# Tuning a minibinder against a bacterial DUF86 protein

The target, a bacterial DUF86 domain-containing protein: MTNLMLIEDKISSIKKYLKILERYKKLSRKEIEQNIDLRGAVERYLYLVTQATIDLAETIIAYKKFRKPTTYSENFDILKEETVISTDLTKNMIDMAGFRNIMTHDYDKLDYKKIYDVLKNKLTDIEKFVKSVSKYLSI

The starting design, a 68-residue minibinder: SDELVREAYEDLIADFGIQTEAQARAALRRELMVDPDSPEGRRMVLVMAAYAAARRSRPFRSSFRRSR

Co-folded model of the target and the binder:
Amino acid sequence: MTNLMLIEDKISSIKKYLKILERYKKLSRKEIEQNIDLRGAVERYLYLVTQATIDLAETIIAYKKFRKPTTYSENFDILKEETVISTDLTKNMIDMAGFRNIMTHDYDKLDYKKIYDVLKNKLTDIEKFVKSVSKYLSI
Amino acid sequence: SDELVREAYEDLIADFGIQTEAQARAALRRELMVDPDSPEGRRMVLVMAAYAAARRSRPFRSSFRRSR
């Protein structure tokens, strides 16, 4: 499978996860937080979409043979250096990588207000990222 | 709502090919980064397995397209 096919697969996965998550944006924080089964599933899709976004960045860097990142967040700095994404979007994507790290290492301590804020307000950053990448690669 | 819960878990089950508790545990640990032996993980395993089993036992709604 070519690296471009890998990029397209990651974009497709991200779009699928965003579509699934859209169903839950109309719910209040308490409606999700107080339903343990819904909370569990929503949190997993937030993890999946943020991980797929990082994977997409890594795959693009490998495909274009940009400099090699040393951390997950550095992927986005590299894409900024190569003018794939704007300075403002870079900051937001680095914050998203931080959120993903908390979900994998400290999710028991994660404030549900932050989880809900990502669901309600930050998924558009991932949409913008996919759009910027697609434009850069003419796909 | 109960429909939103069902949709969320049916999506997870489909995405990771989950049919059994063992498959649910493997997906949680490897793909979803949840300890399946934590309180939350144990709950998710049971819910996933229940929805996977319910999906298999409702053939008449799915079979309209296959069993003609």

The site lay mostly on target helices. One stretch presented Lys16, Ile20, Arg23 and Tyr24, with Leu27 in the following loop. Another ran from Ile36 to Leu48 and included Asp37, Arg44 and Tyr45. The binder laid its first helix across both stretches, with further contacts from its second helix, the loop after it and its third helix.

All structures and outcomes here were predicted by a model, not measured in an experiment.

## 1. M33G

The binder's Met33, in the loop after the second helix, rested against target Tyr47 and Thr104. Changing it to glycine left predicted affinity about the same, and the starting design was kept. Gly33 only grazed the target, which suggests that the methionine's contacts contributed little.

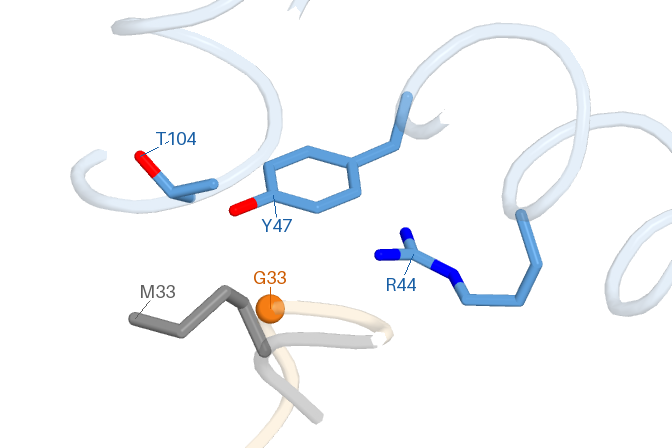
M33G beside target Arg44, Tyr47 and Thr104, with the old side chain in gray, the new in orange and target residues in blue. Dashes in these pictures mark polar contacts in a single prediction; the description keeps to bonds found in a majority of the models.

## 2. A8G

In the binder's first helix, Ala8 made a backbone hydrogen bond to target Tyr24. The glycine mutant was predicted to bind better and became the best design so far.

The bond remained, binder Leu4 and Glu7 gained packing against target Arg23, and binder Tyr9 rearranged its contacts. Glycine usually costs a helix some stability, but removing the methyl group may have let this one settle more comfortably against the target.

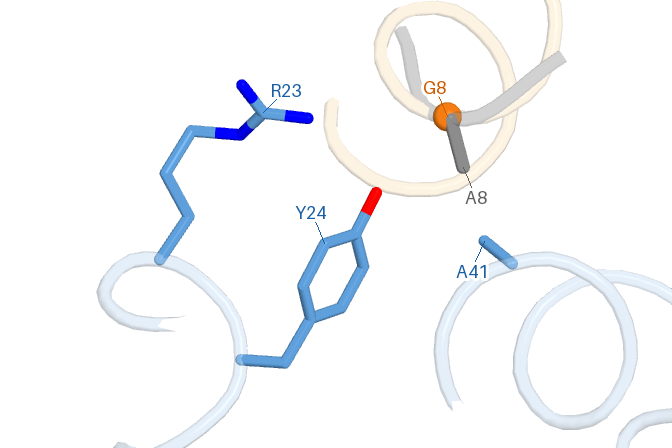
A8G with target Arg23, Tyr24 and Ala41.

## 3. G8A and A53V

This mutant returned binder Gly8, bonded to target Tyr24, to alanine. It also put valine at Ala53, a third-helix position with no lasting target contact. Predicted affinity was lower, so Gly8 stayed. Val53 made no lasting contact either, and binder Tyr9 resumed its earlier contacts. The result fits a preference for glycine at position 8, though the valine may have contributed.

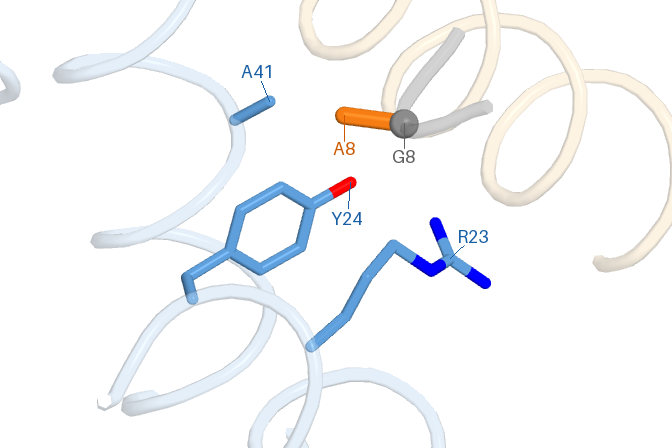
G8A with target Arg23, Tyr24 and Ala41.

## 4. L4V and L32P

Binder Leu4, in the first helix, lay against target Arg23, Tyr24 and Leu27. Leu32, in the second, touched target Arg44 and Leu48 and made a backbone hydrogen bond to that arginine. Changing them to valine and proline was predicted to destabilize the complex greatly.

Val4 traded target Leu27 for Leu38, while Pro32 left both partners for target Thr104. Both new residues suit helices less well than leucine does, so either could be responsible.

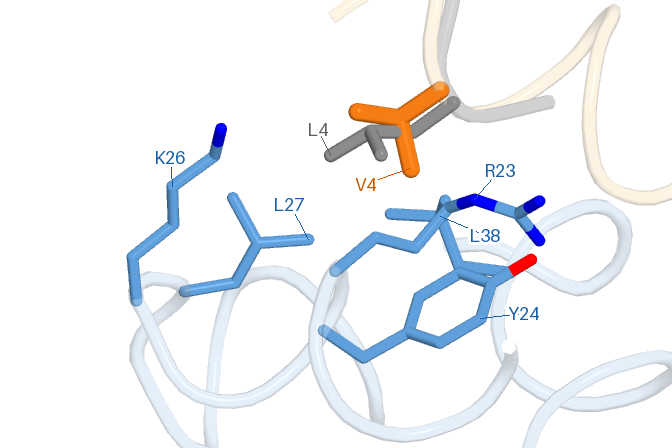
L4V among target Arg23, Tyr24, Leu27 and Leu38.

## 5. M44E

Met44, in the binder's third helix, only brushed target Gly40 and Arg44. With glutamate there, the mutant was predicted to bind far worse. The binder shifted, losing hydrogen bonds to target Asp37 and Arg44, and Glu44 made only glancing contacts. A charge may be hard to accommodate here, even in place of a residue that touched little.

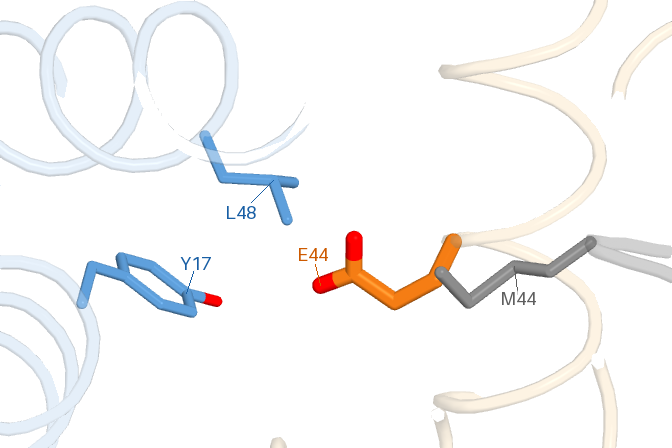
M44E near target Tyr17 and Leu48, with the old binder laid onto the new pose.

## 6. L12A

The binder's first-helix Leu12 leaned on target Tyr45 and made a backbone hydrogen bond to it. Trimming it to alanine gave much lower predicted affinity. Ala12 kept the bond but packed against target Arg44 instead, while binder Leu32 and Val34 lost interactions with that arginine. Leucine's bulk probably helped seat this part of the interface.

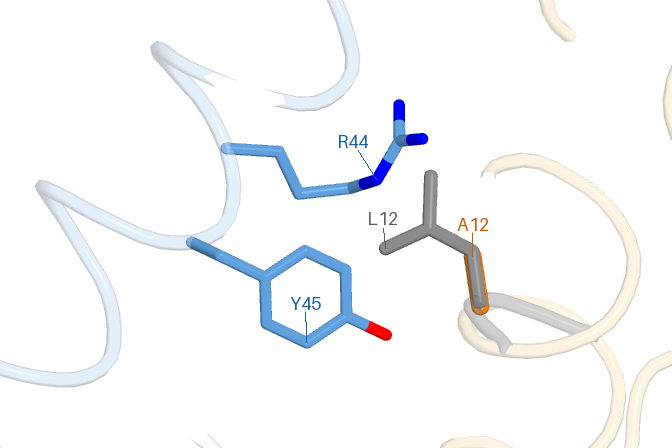
L12A beside target Arg44 and Tyr45.

## 7. D15Y and V34R

Binder Asp15, in the first helix, formed a salt bridge with target Lys16 and a hydrogen bond with Tyr45. Val34, in the binder's loop, touched target Arg44. Changed to tyrosine and arginine, they gave a mutant predicted to bind far worse, with no reliable placement on the target. Losing the salt bridge and putting a positive charge beside Arg44 are both plausible causes.

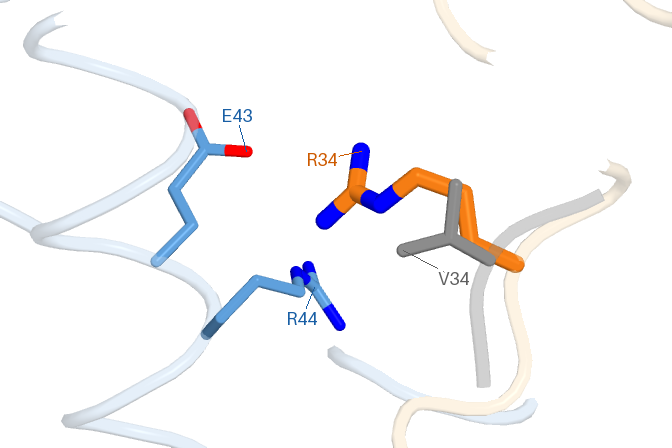
V34R near target Glu43 and Arg44, with the mutant laid onto the earlier design's pose.

## 8. L32V and R43E

Valine replaced binder Leu32, the partner of target Arg44 and Leu48. Glutamate replaced third-helix Arg43, which touched target Ile36 and formed a salt bridge with Asp37. Predicted affinity fell sharply, and the binding arrangement became uncertain. An acid facing Asp37 would probably be repelled, although its effect cannot be separated from the valine's.

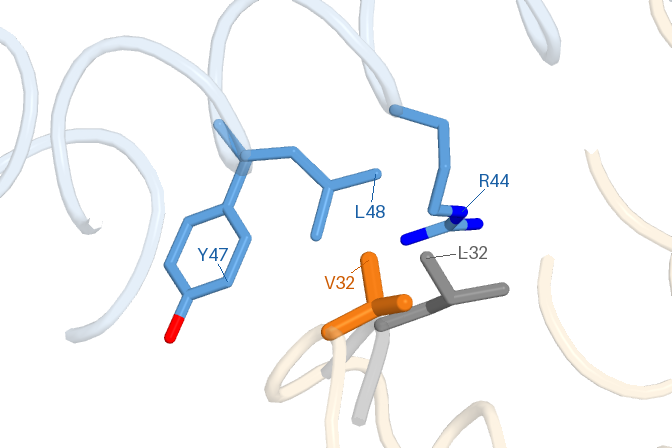
L32V with target Arg44, Tyr47 and Leu48.

## 9. L4D and V5R

Binder Leu4, beside target Tyr24 and Leu27, became aspartate, and its neighbor Val5, against target Asp37 and Leu38, became arginine. The pair was predicted to destabilize the complex severely. No trustworthy pose emerged, perhaps because charged groups are costly to strip of water and press against a largely nonpolar patch.

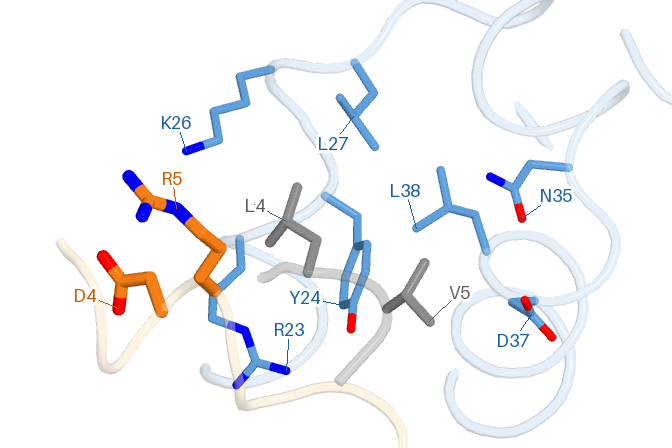
L4D and V5R near target Tyr24, Leu27, Asp37 and Leu38, with the mutant laid onto the earlier design's pose.

## 10. D15Q and M33I

Here binder Asp15, paired with target Lys16 and Tyr45, became glutamine, and Met33, against target Tyr47, became isoleucine. The mutant was predicted to bind much worse.

Gln15 hydrogen-bonded to target Lys16 and Tyr17 and touched Tyr45 and Leu48, but could form no salt bridge. Ile33 made little contact, and its neighbors lost interactions with target Arg44. The missing charge or a branched residue constraining the loop could explain the loss.

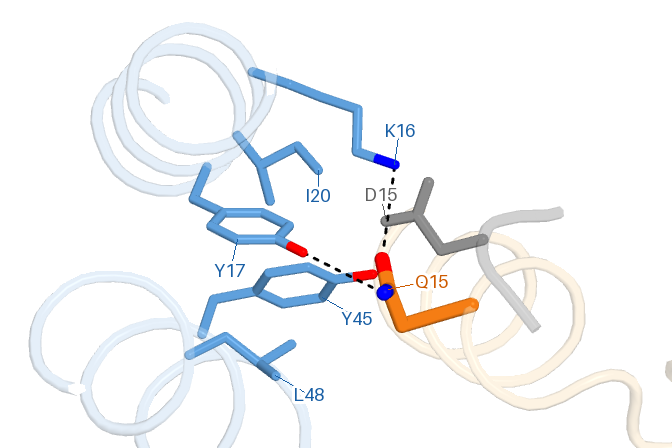
D15Q among target Lys16, Tyr17, Tyr45 and Leu48.

## 11. L32G

This change removed the binder's Leu32 side chain from its place against target Arg44 and Leu48. Predicted affinity was lower. The backbone at binder positions 31 and 32 now hydrogen-bonded to target Tyr47, apparently too little to make up for the leucine's packing.

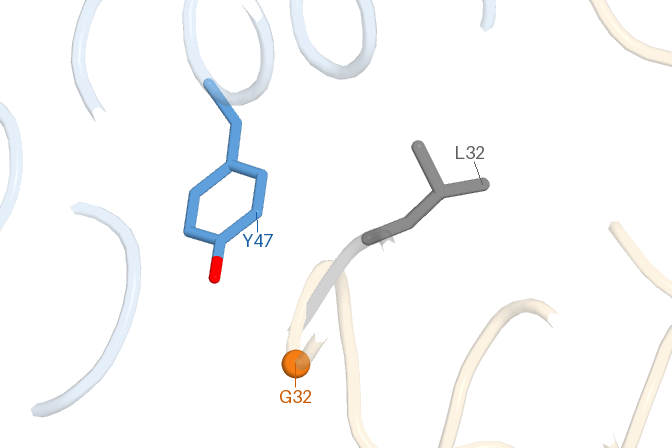
L32G near target Tyr47, with the old binder laid onto the new pose.

## 12. L12W

Binder Leu12, resting on target Tyr45, was enlarged to tryptophan. This was predicted to destabilize the complex greatly. Trp12 reached target Ala41, Arg44, Tyr45 and Leu48, but binder Phe16 lost its contact with Leu48, and Gly8 lost its bond to target Tyr24. The large ring probably gained contacts by crowding out its neighbors.

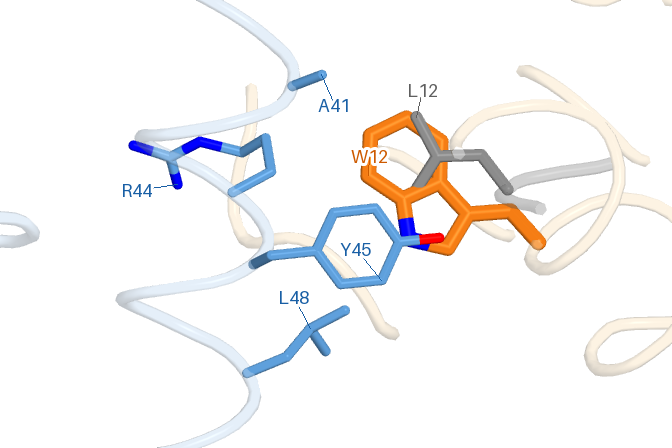
L12W among target Ala41, Arg44, Tyr45 and Leu48.

## 13. V34I

Changing binder Val34 to isoleucine added a single carbon next to target Arg44. The mutant was predicted to bind far worse. Ile34 still touched the arginine, but the backbone bonds from binder Leu32 to target Arg44 and from binder Gly8 to target Tyr24 disappeared. There may be very little spare room at this loop position.

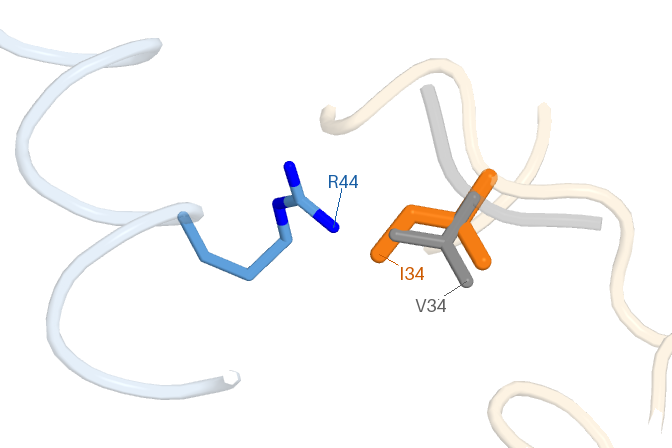
V34I beside target Arg44.

## 14. L4W

Tryptophan took the place of binder Leu4 against target Arg23, Tyr24 and Leu27. Predicted affinity dropped steeply. Trp4 retained those partners and the backbone bond to Tyr24, so its own contacts do not explain the drop. Its bulk may have disturbed others, since binder Glu7 no longer packed against target Arg23.

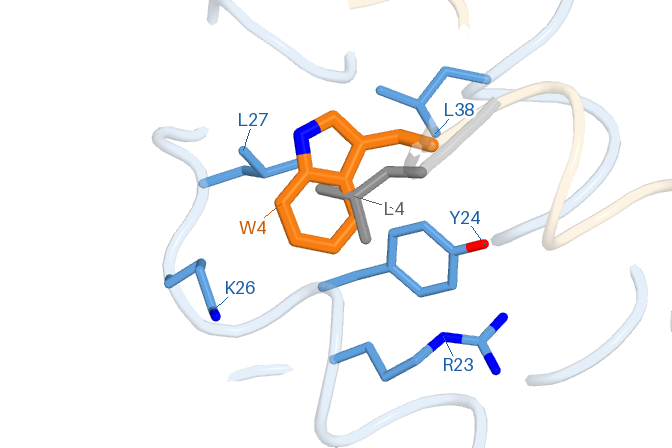
L4W among target Arg23, Tyr24 and Leu27.

## 15. L4D and F16V

Aspartate replaced binder Leu4 at the patch around target Tyr24, while valine replaced first-helix Phe16, which touched target Leu48. Together they were predicted to make binding much worse, and the binder could not be placed with confidence. Both changes took nonpolar surface from the first helix, and either might account for the result.

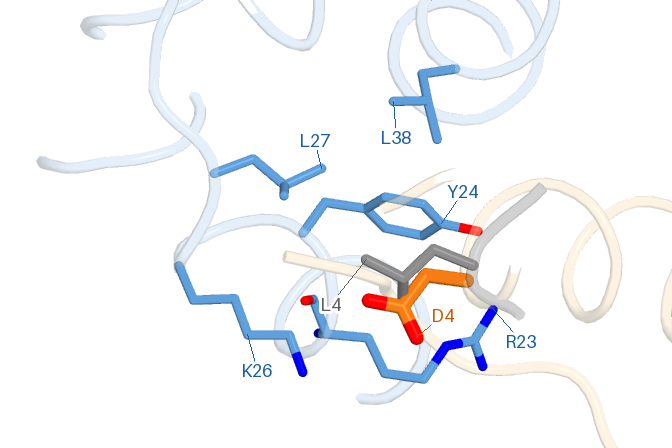
L4D near target Arg23, Tyr24 and Leu27, with the mutant laid onto the earlier design's pose.

## 16. L4Q

Binder Leu4, in contact with target Arg23, Tyr24 and Leu27, became glutamine. The change was predicted to destabilize the complex strongly. Gln4 stayed against Tyr24 and Leu27 but lost Arg23. Although similar in size, a polar amide is probably a poor substitute for leucine on this surface.

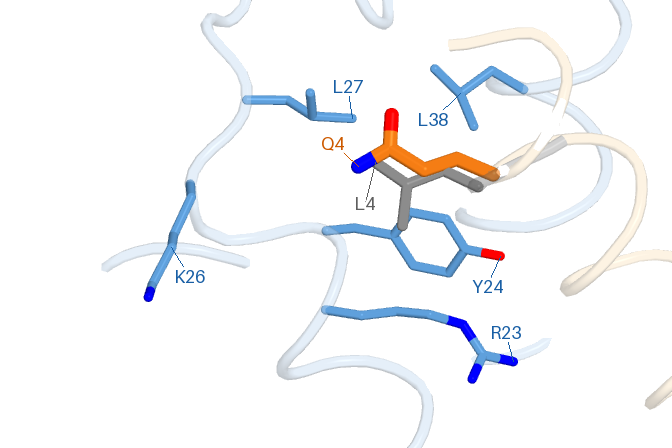
L4Q among target Arg23, Tyr24 and Leu27.

## 17. L32V and P39W

Binder Leu32, against target Arg44 and Leu48, became valine, and third-helix Pro39, which skimmed target Ile36, became tryptophan. Predicted affinity was far lower. Val32 kept the leucine's partners, and Trp39 settled against Ile36 as binder Glu40 lost contact with it. These contacts do not clearly explain the loss or single out either change.

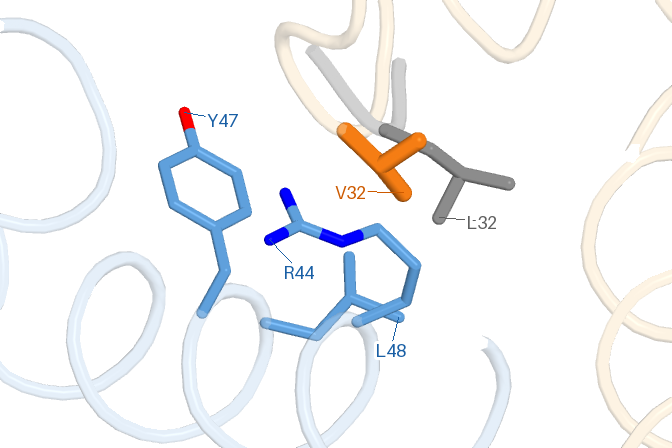
L32V beside target Arg44, Tyr47 and Leu48.

## 18. L4I

Binder Leu4, on target Arg23, Tyr24 and Leu27, was swapped for its isomer, isoleucine. The mutant was predicted to bind much worse. Ile4 no longer reached Leu27, and binder Gly8 switched its backbone bond from target Tyr24 to Tyr45. Side-chain shape therefore seems to matter here along with nonpolar character.

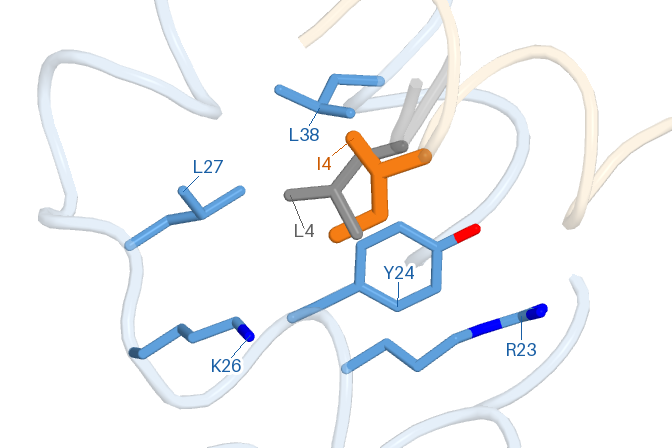
L4I among target Arg23, Tyr24 and Leu27.

## 19. E7Q and E40Y

Binder Glu7, in the first helix, formed a salt bridge with target Arg23. Glu40, in the third, touched target Ile36 and paired with Arg39, but also sat near the like charge of target Glu43. Changing them to glutamine and tyrosine was predicted to stabilize the complex greatly, making this the best design so far.

Gln7 still lay against Arg23 and now held it with a hydrogen bond. Tyr40 packed against target Ile36, Gly40 and Tyr107 and hydrogen-bonded to Glu43. Replacing a repulsion with a hydrogen bond and aromatic packing is a plausible explanation, but neither change was tested alone.

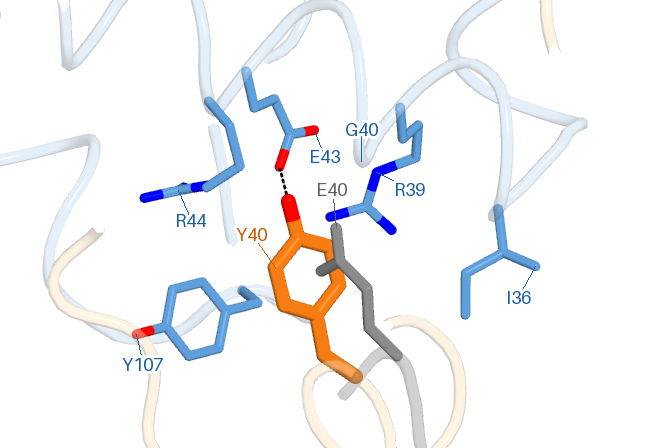
E40Y among target Ile36, Arg39, Gly40, Glu43 and Tyr107.

## The final design

The best design overall carried E7Q, A8G and E40Y. Its predicted affinity was far higher than the starting design's, and its interface was modelled with confidence.

Its sequence: SDELVRQGYEDLIADFGIQTEAQARAALRRELMVDPDSPYGRRMVLVMAAYAAARRSRPFRSSFRRSR

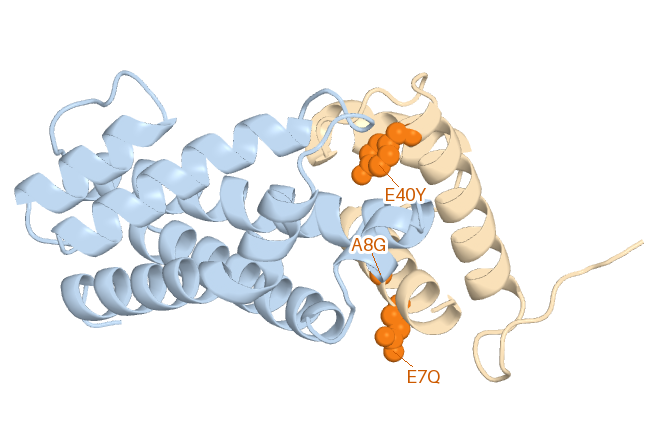
The final complex, with the target in pale blue, the binder in pale orange and the side chains that differ from the start as orange spheres.

## What this target wants from a binder

The predictions favored closely fitted nonpolar side chains: binder Leu4 against target Arg23, Tyr24 and Leu27, binder Leu12 against target Tyr45, and binder Leu32 and Val34 around target Arg44. They also preferred glycine to alanine at binder position 8, and methionine to glutamate at 44. Binder position 33 could do without its side chain.

Among the polar contacts, the predictions favored binder Gln7 and Tyr40 as a pair, placing a neutral amide by target Arg23 and a hydrogen-bonding ring by target Ile36 and Glu43. The salt bridges from binder Asp15 to target Lys16 and from binder Arg43 to target Asp37 look worth keeping, although each was only altered alongside another change.

The changes to avoid, by these predictions, were polar or bulky replacements at binder position 4, much smaller or larger residues at 12, loss of the side chain at 32 and an acid at 44. Even L4I and V34I sharply lowered predicted affinity, so chemical similarity was no guarantee of a fit.